Side-chain requirements of a minibinder against a winged helix-turn-helix regulator

The target is a winged helix-turn-helix transcriptional regulator from Hyphomicrobiales, or possibly one domain of it, with the sequence: MKPPPQYRVSCAADDEALARTAKALAHPARLALLRALSAERCCCGHLVRDLSQRDMTLAQSTVSQHLRVLVDAGLVTRTTCGVESYFNVNASALAAALDAFSTLKTSGAAETLPATQSFKKA

The starting binder, 77 residues long, has the sequence: SLPSRAERRARIARTSAETLPLVERYLSEAEQRSYRMQFEDMLGFDDDAADERLAEVYSDFEKLVAHALAAVEKAAQ

Predicted structure:
């Protein structure tokens, strides 16, 4: 219940990959794009309209470059259909990134509540 | 024969500096903030892109400039 878990030190390769993911996420337009893509795959033109409805009006060429950053980081996949590209969230890559970020949540050495302590419940 | 990264970055900065006063004169505050952010974004894309992507980044910058100037022209009518 109370003993702190042994803190594990991440290896340098994991940190490098997490840093690349963090850099790709470090822009409000890219976060908004990921939210828009979570519901369904979209072409760039629909994404421009979605962002505009969220008070983020960007030229299509700017949105295209943000999408390229996300694709290069492996967080979004691109499928070409005719002359159009469609984009999807790479759900497994995003989940892996969230898990990796969770390793930064040190318990404060022991402050993580284990399930047995989470309720002093009645 | 291709411009260096430094020459291309300077061209982006110079063209942005020439375009933004028109944006500021003719467009709303919200549009001004958006174009300032997007021009800054293009410098970041240029800084971060692998060499084989630099022509595409520059082409997209030119499209952003054209987009801004079209908005200015419409607002000035």
């Amino acid at each position: 219940m109370k003993p702190p878990p042994q803190y594990r030190v991440s290896c340098a390769a994991d940190d490098e990959a997490l840093a690349r993911t963090a850099k790709a996420l470090a822009h409000p337009a890219r976060l908004a794009l990921l939210r828009a893509l979570s519901a369904e795959r979209c072409c760039c033109g629909h994404l421009v309209r979605d962002l505009s409805q969220r008070d983020m009006t960007l030229a299509q060429s700017t949105v295209s470059q943000h999408l390229r950053v996300l694709v290069d980081a492996g967080l979004v996949t691109r499928t070409t259909c005719g002359v159009e590209s469609y984009f999807n969230v790479n759900a497994s890559a995003l989940a892996a990134a969230l898990d990796a970020f969770s390793t930064l949540k040190t318990s404060g050495a022991a402050e993580t509540l284990p399930a047995t302590q989470s309720f002093k419940k009645a | 024969s291709l411009p260096s990264r430094a020459e291309r970055r300077a061209r982006i900065a110079r063209t942005s500096a020439e375009t933004l006063p028109l944006v500021e004169r003719y467009l709303s505050e919200a549009e001004q903030r958006s174009y300032r952010m997007q021009f800054e974004d293009m410098l970041g894309f240029d800084d971060d892109a692998a060499d084989e992507r630099l022509a595409e980044v520059y082409s997209d910058f030119e499209k952003l400039v054209a987009h801004a100037l079209a908005a200015v022209e419409k607002a000035a009518q």

The site on the target comprises the loop residues H27, T57, L58 and A59 and the helical residues K23, S61, T62, Q65, H66, R68 and V69. The binder meets it with its second and third helices. All structures and binding effects described here are computed, and experiments would be needed to confirm them. Every mutation is made in the binder, and each design is built on and compared with the best so far, called the incumbent.

The first design carries H67D and is far less likely to bind, by the model. In the starting binder, H67 on helix 3 rests against target A59, whereas the mutant has no reliable placement on the target. Aspartate is shorter than histidine and costly to strip of water, so it is probably a poor cover for a nonpolar methyl group.

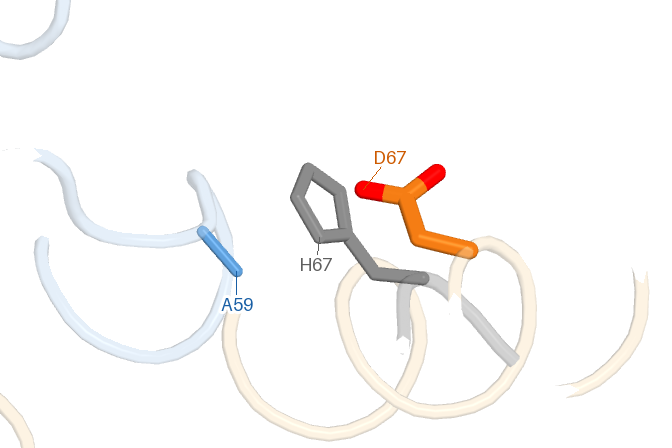
H67D is overlaid on the earlier pose beside target A59, with the old side chain in gray, the new one in orange and target residues in blue. Here and below, any dashes link polar atoms that lie close in one sampled model; the discussion ignores those that don't recur across predictions.

For S34H/D41E, the predicted effect is strongly negative. Both positions lie on helix 2, where S34 hydrogen-bonds to the backbone of target T57, and D41 to target H27 and H66. No convincing complex forms in the model. A bulky ring may not fit where serine did, and glutamate may overreach the histidines, but the two effects cannot be separated.

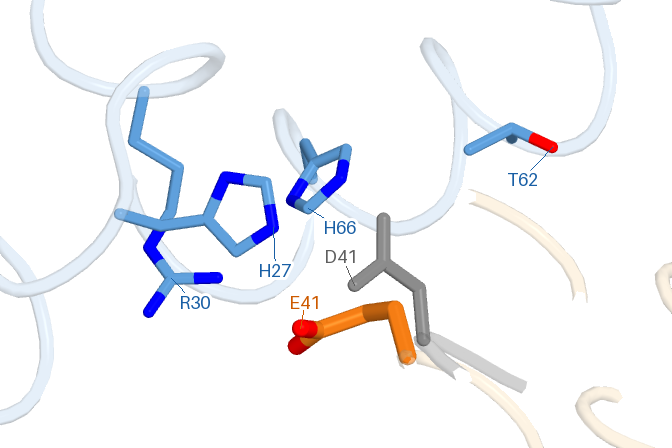
D41E is overlaid on the earlier pose near target H27, R30, T62 and H66.

Combining M42F/H67D is predicted to diminish binding sharply. The original M42, on helix 2, lies against target T62, and H67 against target A59; with both replaced, the binding mode is uncertain. Since H67D does comparable harm alone, this design says little about phenylalanine at 42.

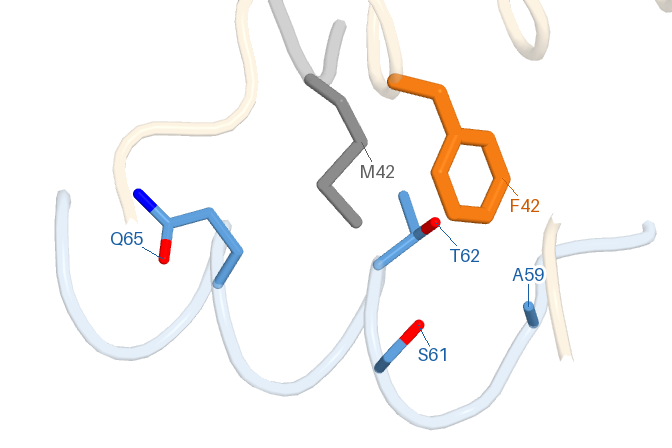
M42F in the double mutant is shown with target A59, S61, T62 and Q65.

On its own, M42F is expected to help, and it becomes the incumbent. The phenylalanine keeps methionine's contact with target T62 and also reaches target Q65. A broad, rigid ring plausibly covers the threonine methyl and the glutamine's aliphatic stem better than a flexible chain does. The preceding loss therefore points to H67D.

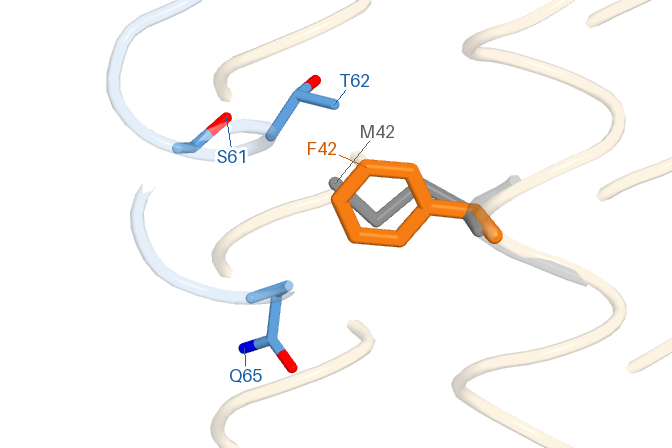
M42F is shown with target S61, T62 and Q65.

Adding R8Y to this incumbent is expected to hurt considerably. Position 8 lies on helix 1, and neither arginine nor tyrosine makes a persistent contact with the target. The interface offers no explanation, although losing a charged, helix-favoring residue could affect the binder's own fold.

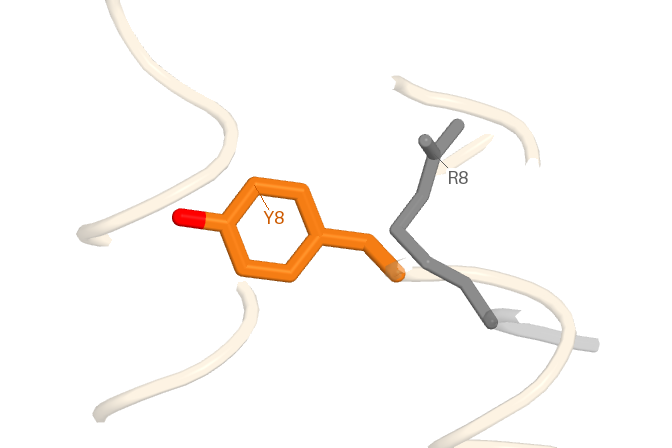
R8Y is shown, with no target residue near enough to draw.

The model makes E40Q much less likely to bind. Although E40 belongs to helix 2, it has no lasting contact with the target, and the glutamine variant cannot be placed with confidence. The mutation removes a negative charge while preserving shape, so an electrostatic cause is conceivable, but no contact demonstrates one.

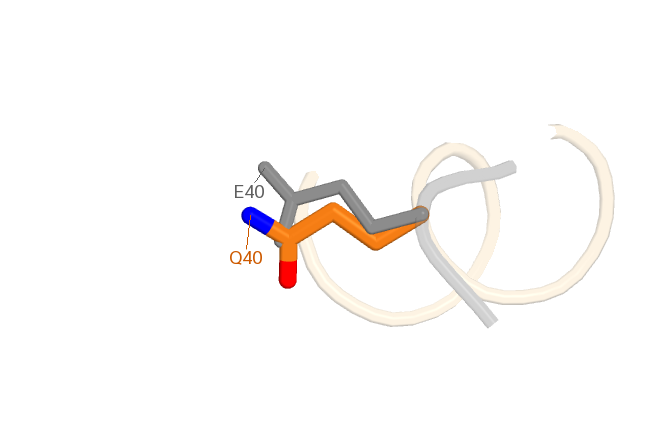
E40Q is shown, with no target residue within drawing range.

A13E has a large negative predicted effect. This helix 1 position stays off the target before and after, yet the interface shifts. Binder A30, S34 and M37 gain packing against target D55, T57 and M56, respectively. Meanwhile, binder D41 loses its packing on target H66, F42 on T62, and F45 on Q65. The new loop contacts seem a poor exchange for those on the target helix, though why a distant glutamate causes the shift is unclear.

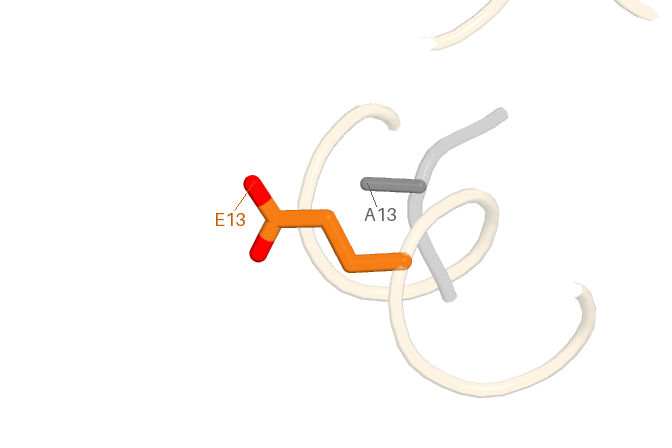
A13E is shown, with no target residue close enough to include.

T15I, also on helix 1, is predicted to diminish binding greatly. T15 has no regular partner on the target, and the isoleucine variant finds no dependable pose. Exchanging a hydroxyl for extra hydrocarbon might disturb packing among the binder's helices; the contacts leave the result unexplained.

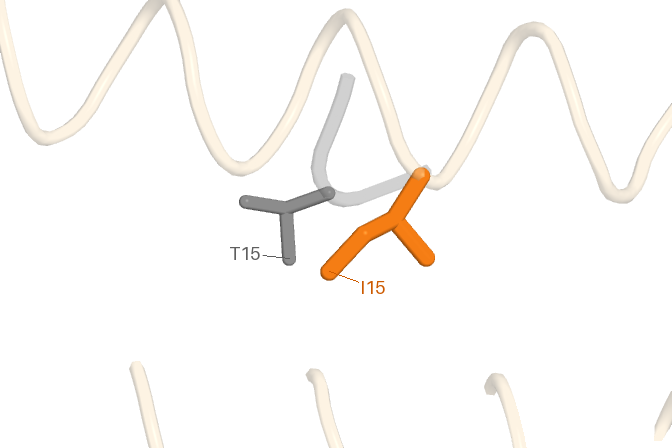
T15I is shown, with no target residue in the immediate vicinity.

With M37S, the binder is far less likely to bind, by the model. In the incumbent, M37 extends from helix 2 to lie against target H27, while the mutant's position on the target is unresolved. Serine is probably too short and polar to replace methionine against the histidine ring, and it also favors helices less.

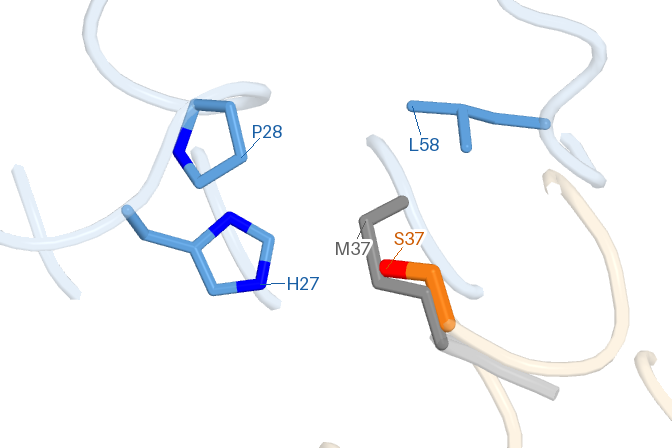
M37S is overlaid on the earlier pose near target H27, P28 and L58.

The pair A13E/H67D is expected to hurt badly. It adds a carboxylate away from the interface and replaces the histidine that covers target A59, and no reliable pose results. Each mutation has already been unfavorable alone, and neither compensates for the other.

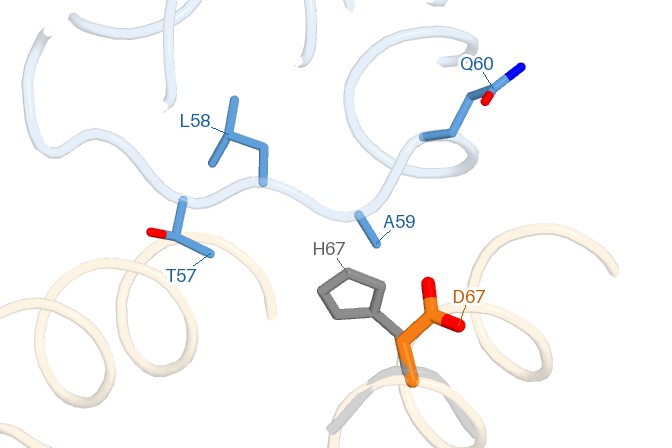
H67D in the double mutant is overlaid on the earlier pose near target T57, L58, A59 and Q60.

The predicted effect of R8Y/A13E is strongly negative as well. Neither helix 1 position engages the target in the incumbent, yet the model can no longer place the binder confidently. Together the mutations make this helix more acidic, but the contacts do not account for the loss.

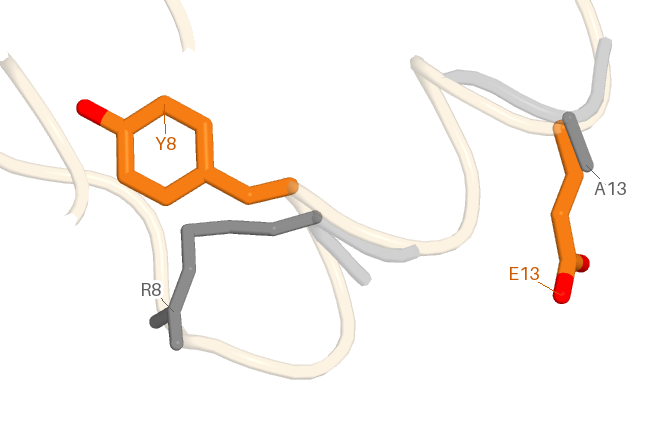
R8Y/A13E is overlaid on the earlier pose, with no target residue near enough to draw.

On helix 3, E56L/V57H is predicted to diminish binding substantially. Binder E56 forms a salt bridge with target R68, and V57 only grazes target Q65. Leucine cannot pair with the arginine, and histidine brings a larger, polar ring to the edge of the interface. Either could explain why the mutant lacks a well-defined binding mode.

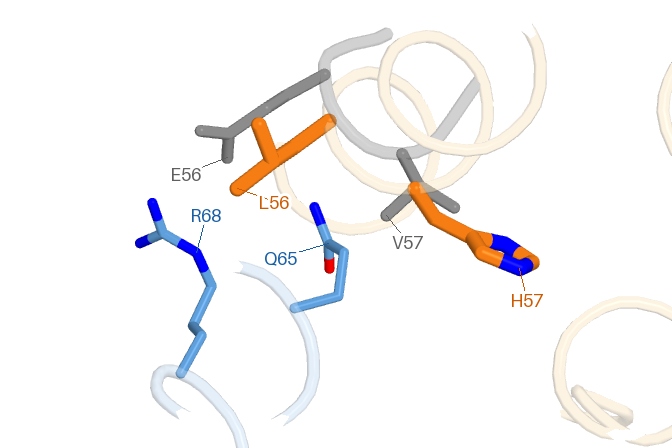
E56L/V57H is overlaid on the earlier pose beside target Q65 and R68.

D41N/H67F leaves the binder much less likely to bind in the model. Binder D41 both hydrogen-bonds to and packs against target H27 and H66, while H67 covers target A59; the mutant yields no trustworthy arrangement. Asparagine trades an acceptor oxygen for a donor group and loses the charge, which may mismatch the histidines. Phenylalanine keeps a ring at 67 but removes its polarity. Neither mutation is tested alone, so the cause remains open.

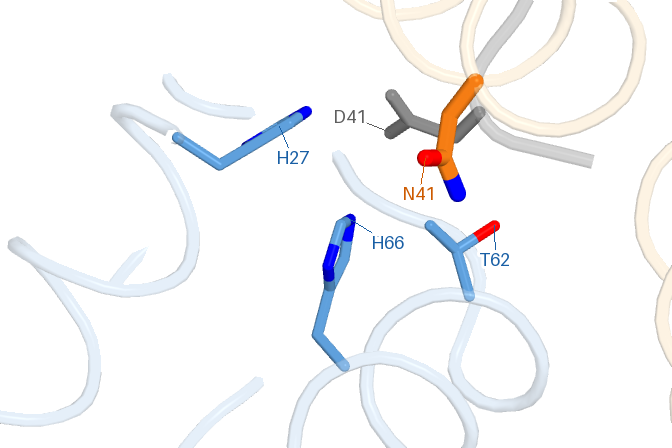
D41N in the double mutant is overlaid on the earlier pose with target H27, T62 and H66.

R53N/E56N is expected to hurt markedly. Both helix 3 residues meet target R68, with R53 lying against it despite their like charges and E56 supplying the opposite charge. With two asparagines, the model settles on no clear complex. Any relief from repulsion is presumably outweighed by lost packing, the missing salt bridge or asparagine's weak preference for helices.

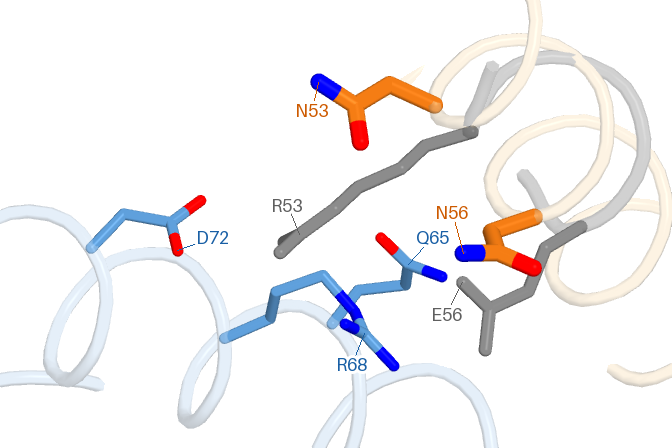
R53N/E56N is overlaid on the earlier pose near target Q65, R68 and D72.

A13E/D46L is predicted to boost binding, and it becomes the incumbent, with M42F retained. Neither position 13 nor position 46, on helix 2, holds a steady target contact before or after. Because A13E alone was strongly unfavorable on the same background, adding D46L accounts for the reversal, though whether it needs E13 is untested. Leucine may stabilize the binder next to F45, which packs on the target, or relieve repulsion among nearby acidic residues. The contacts establish neither explanation.

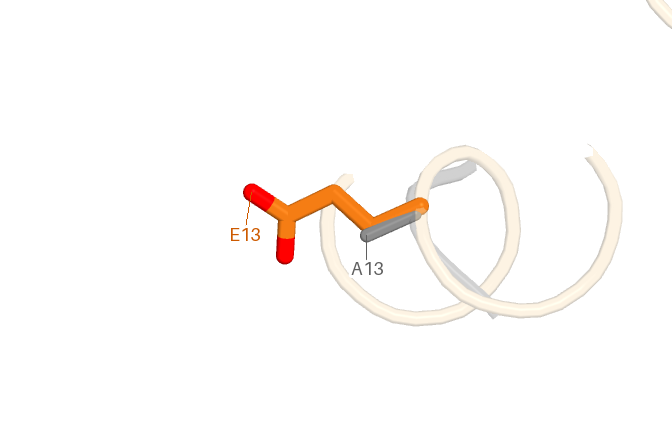
A13E in the double mutant is shown, with no target residue close enough to draw.

Against this incumbent, Q38N/F42T has a strongly negative predicted effect. Binder Q38, on helix 2, hydrogen-bonds to target T62 and the backbone of T57 and A59, and packs on L58 and T62. The shorter asparagine keeps all of these except the packing on T62, while threonine at 42 loses the ring's contacts with target T62 and Q65. Binder D41 and F45 gain packing on target T62, and S34 on T57. However, binder M37 leaves target H27, and D60 loses its backbone hydrogen bond with target S61 and its packing on Q65. The hydrogen bonds at 38 thus appear insufficient when the surrounding fit changes, although the mutations' separate shares are unknown.

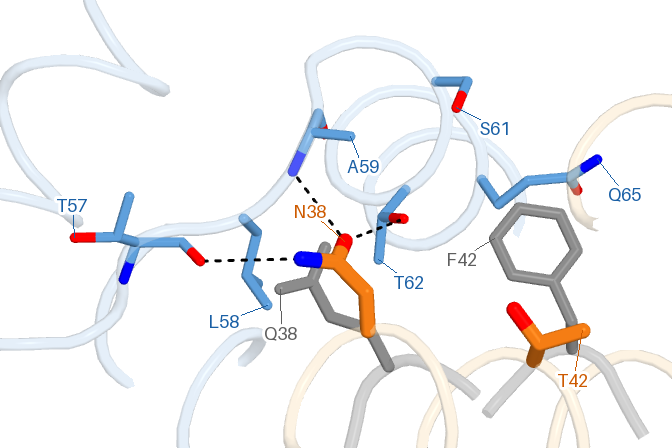
Q38N/F42T is shown with target T57, L58, A59, S61, T62 and Q65.

Q38I/L64N is far less likely to bind, by the model, and gives no credible pose. Isoleucine cannot reproduce the side-chain hydrogen bonds of Q38 to the target loop and T62. Binder L64, on helix 3, only brushes target A59, S61 and T62, but a polar replacement could weaken the binder's own packing. Both mutations may contribute.

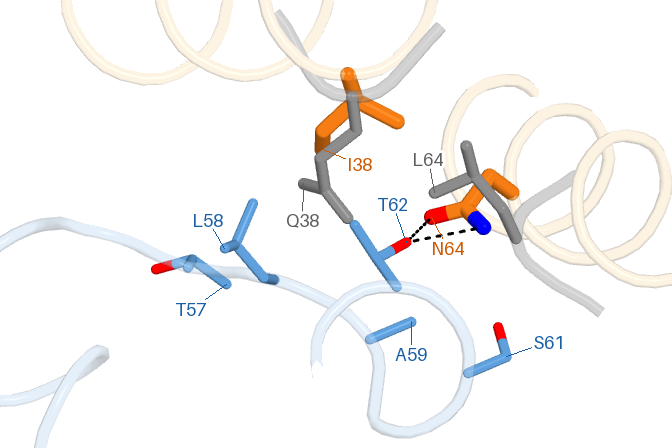
Q38I/L64N is shown with target T57, L58, A59, S61 and T62.

The best design overall carries A13E/M42F/D46L and is much more likely to bind than the starting binder, by the model, with a confidently predicted interface. Its sequence is: SLPSRAERRARIERTSAETLPLVERYLSEAEQRSYRMQFEDFLGFLDDAADERLAEVYSDFEKLVAHALAAVEKAAQ

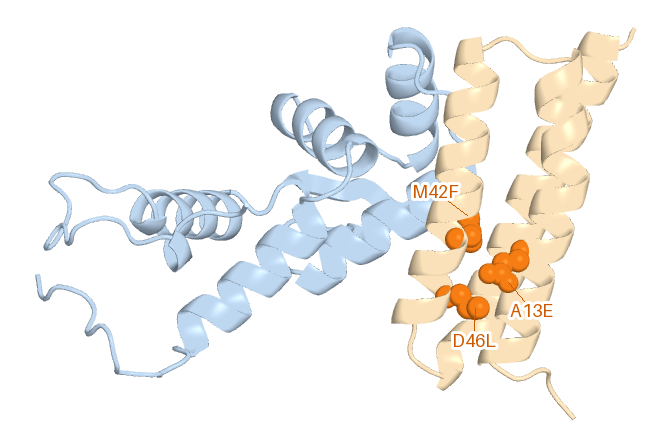
The final complex is shown with the target in pale blue, the binder in pale orange and the side chains that differ from the start as orange spheres.

For this target, the predictions favor a binder whose helix 2 offers large nonpolar side chains alongside well-placed polar ones. Phenylalanine at 42 covers target T62 and Q65, and methionine at 37 lies against target H27. F45, never varied, packs on target Q65, H66 and V69. The preferred polar set is a small serine at 34 and a glutamine at 38 for the backbone of the target's T57–A59 loop, with aspartate at 41 for target H27 and H66, although these preferences rest on paired mutations.

On helix 3, the predictions favor histidine at 67 over target A59 and, again from paired mutations, long R53 and acidic E56 beside target R68. Binder D60 and K63 at target S61, and the salt bridge from binder D48 to target K23, complete the interface but are untested. The model disfavors aspartate at 67, serine at 37, and designs that shrink 38 and 42 together or remove the partner of target R68. Positions off the interface also matter in these predictions, which favor keeping R8, T15 and E40 and support E13 only in the company of L46.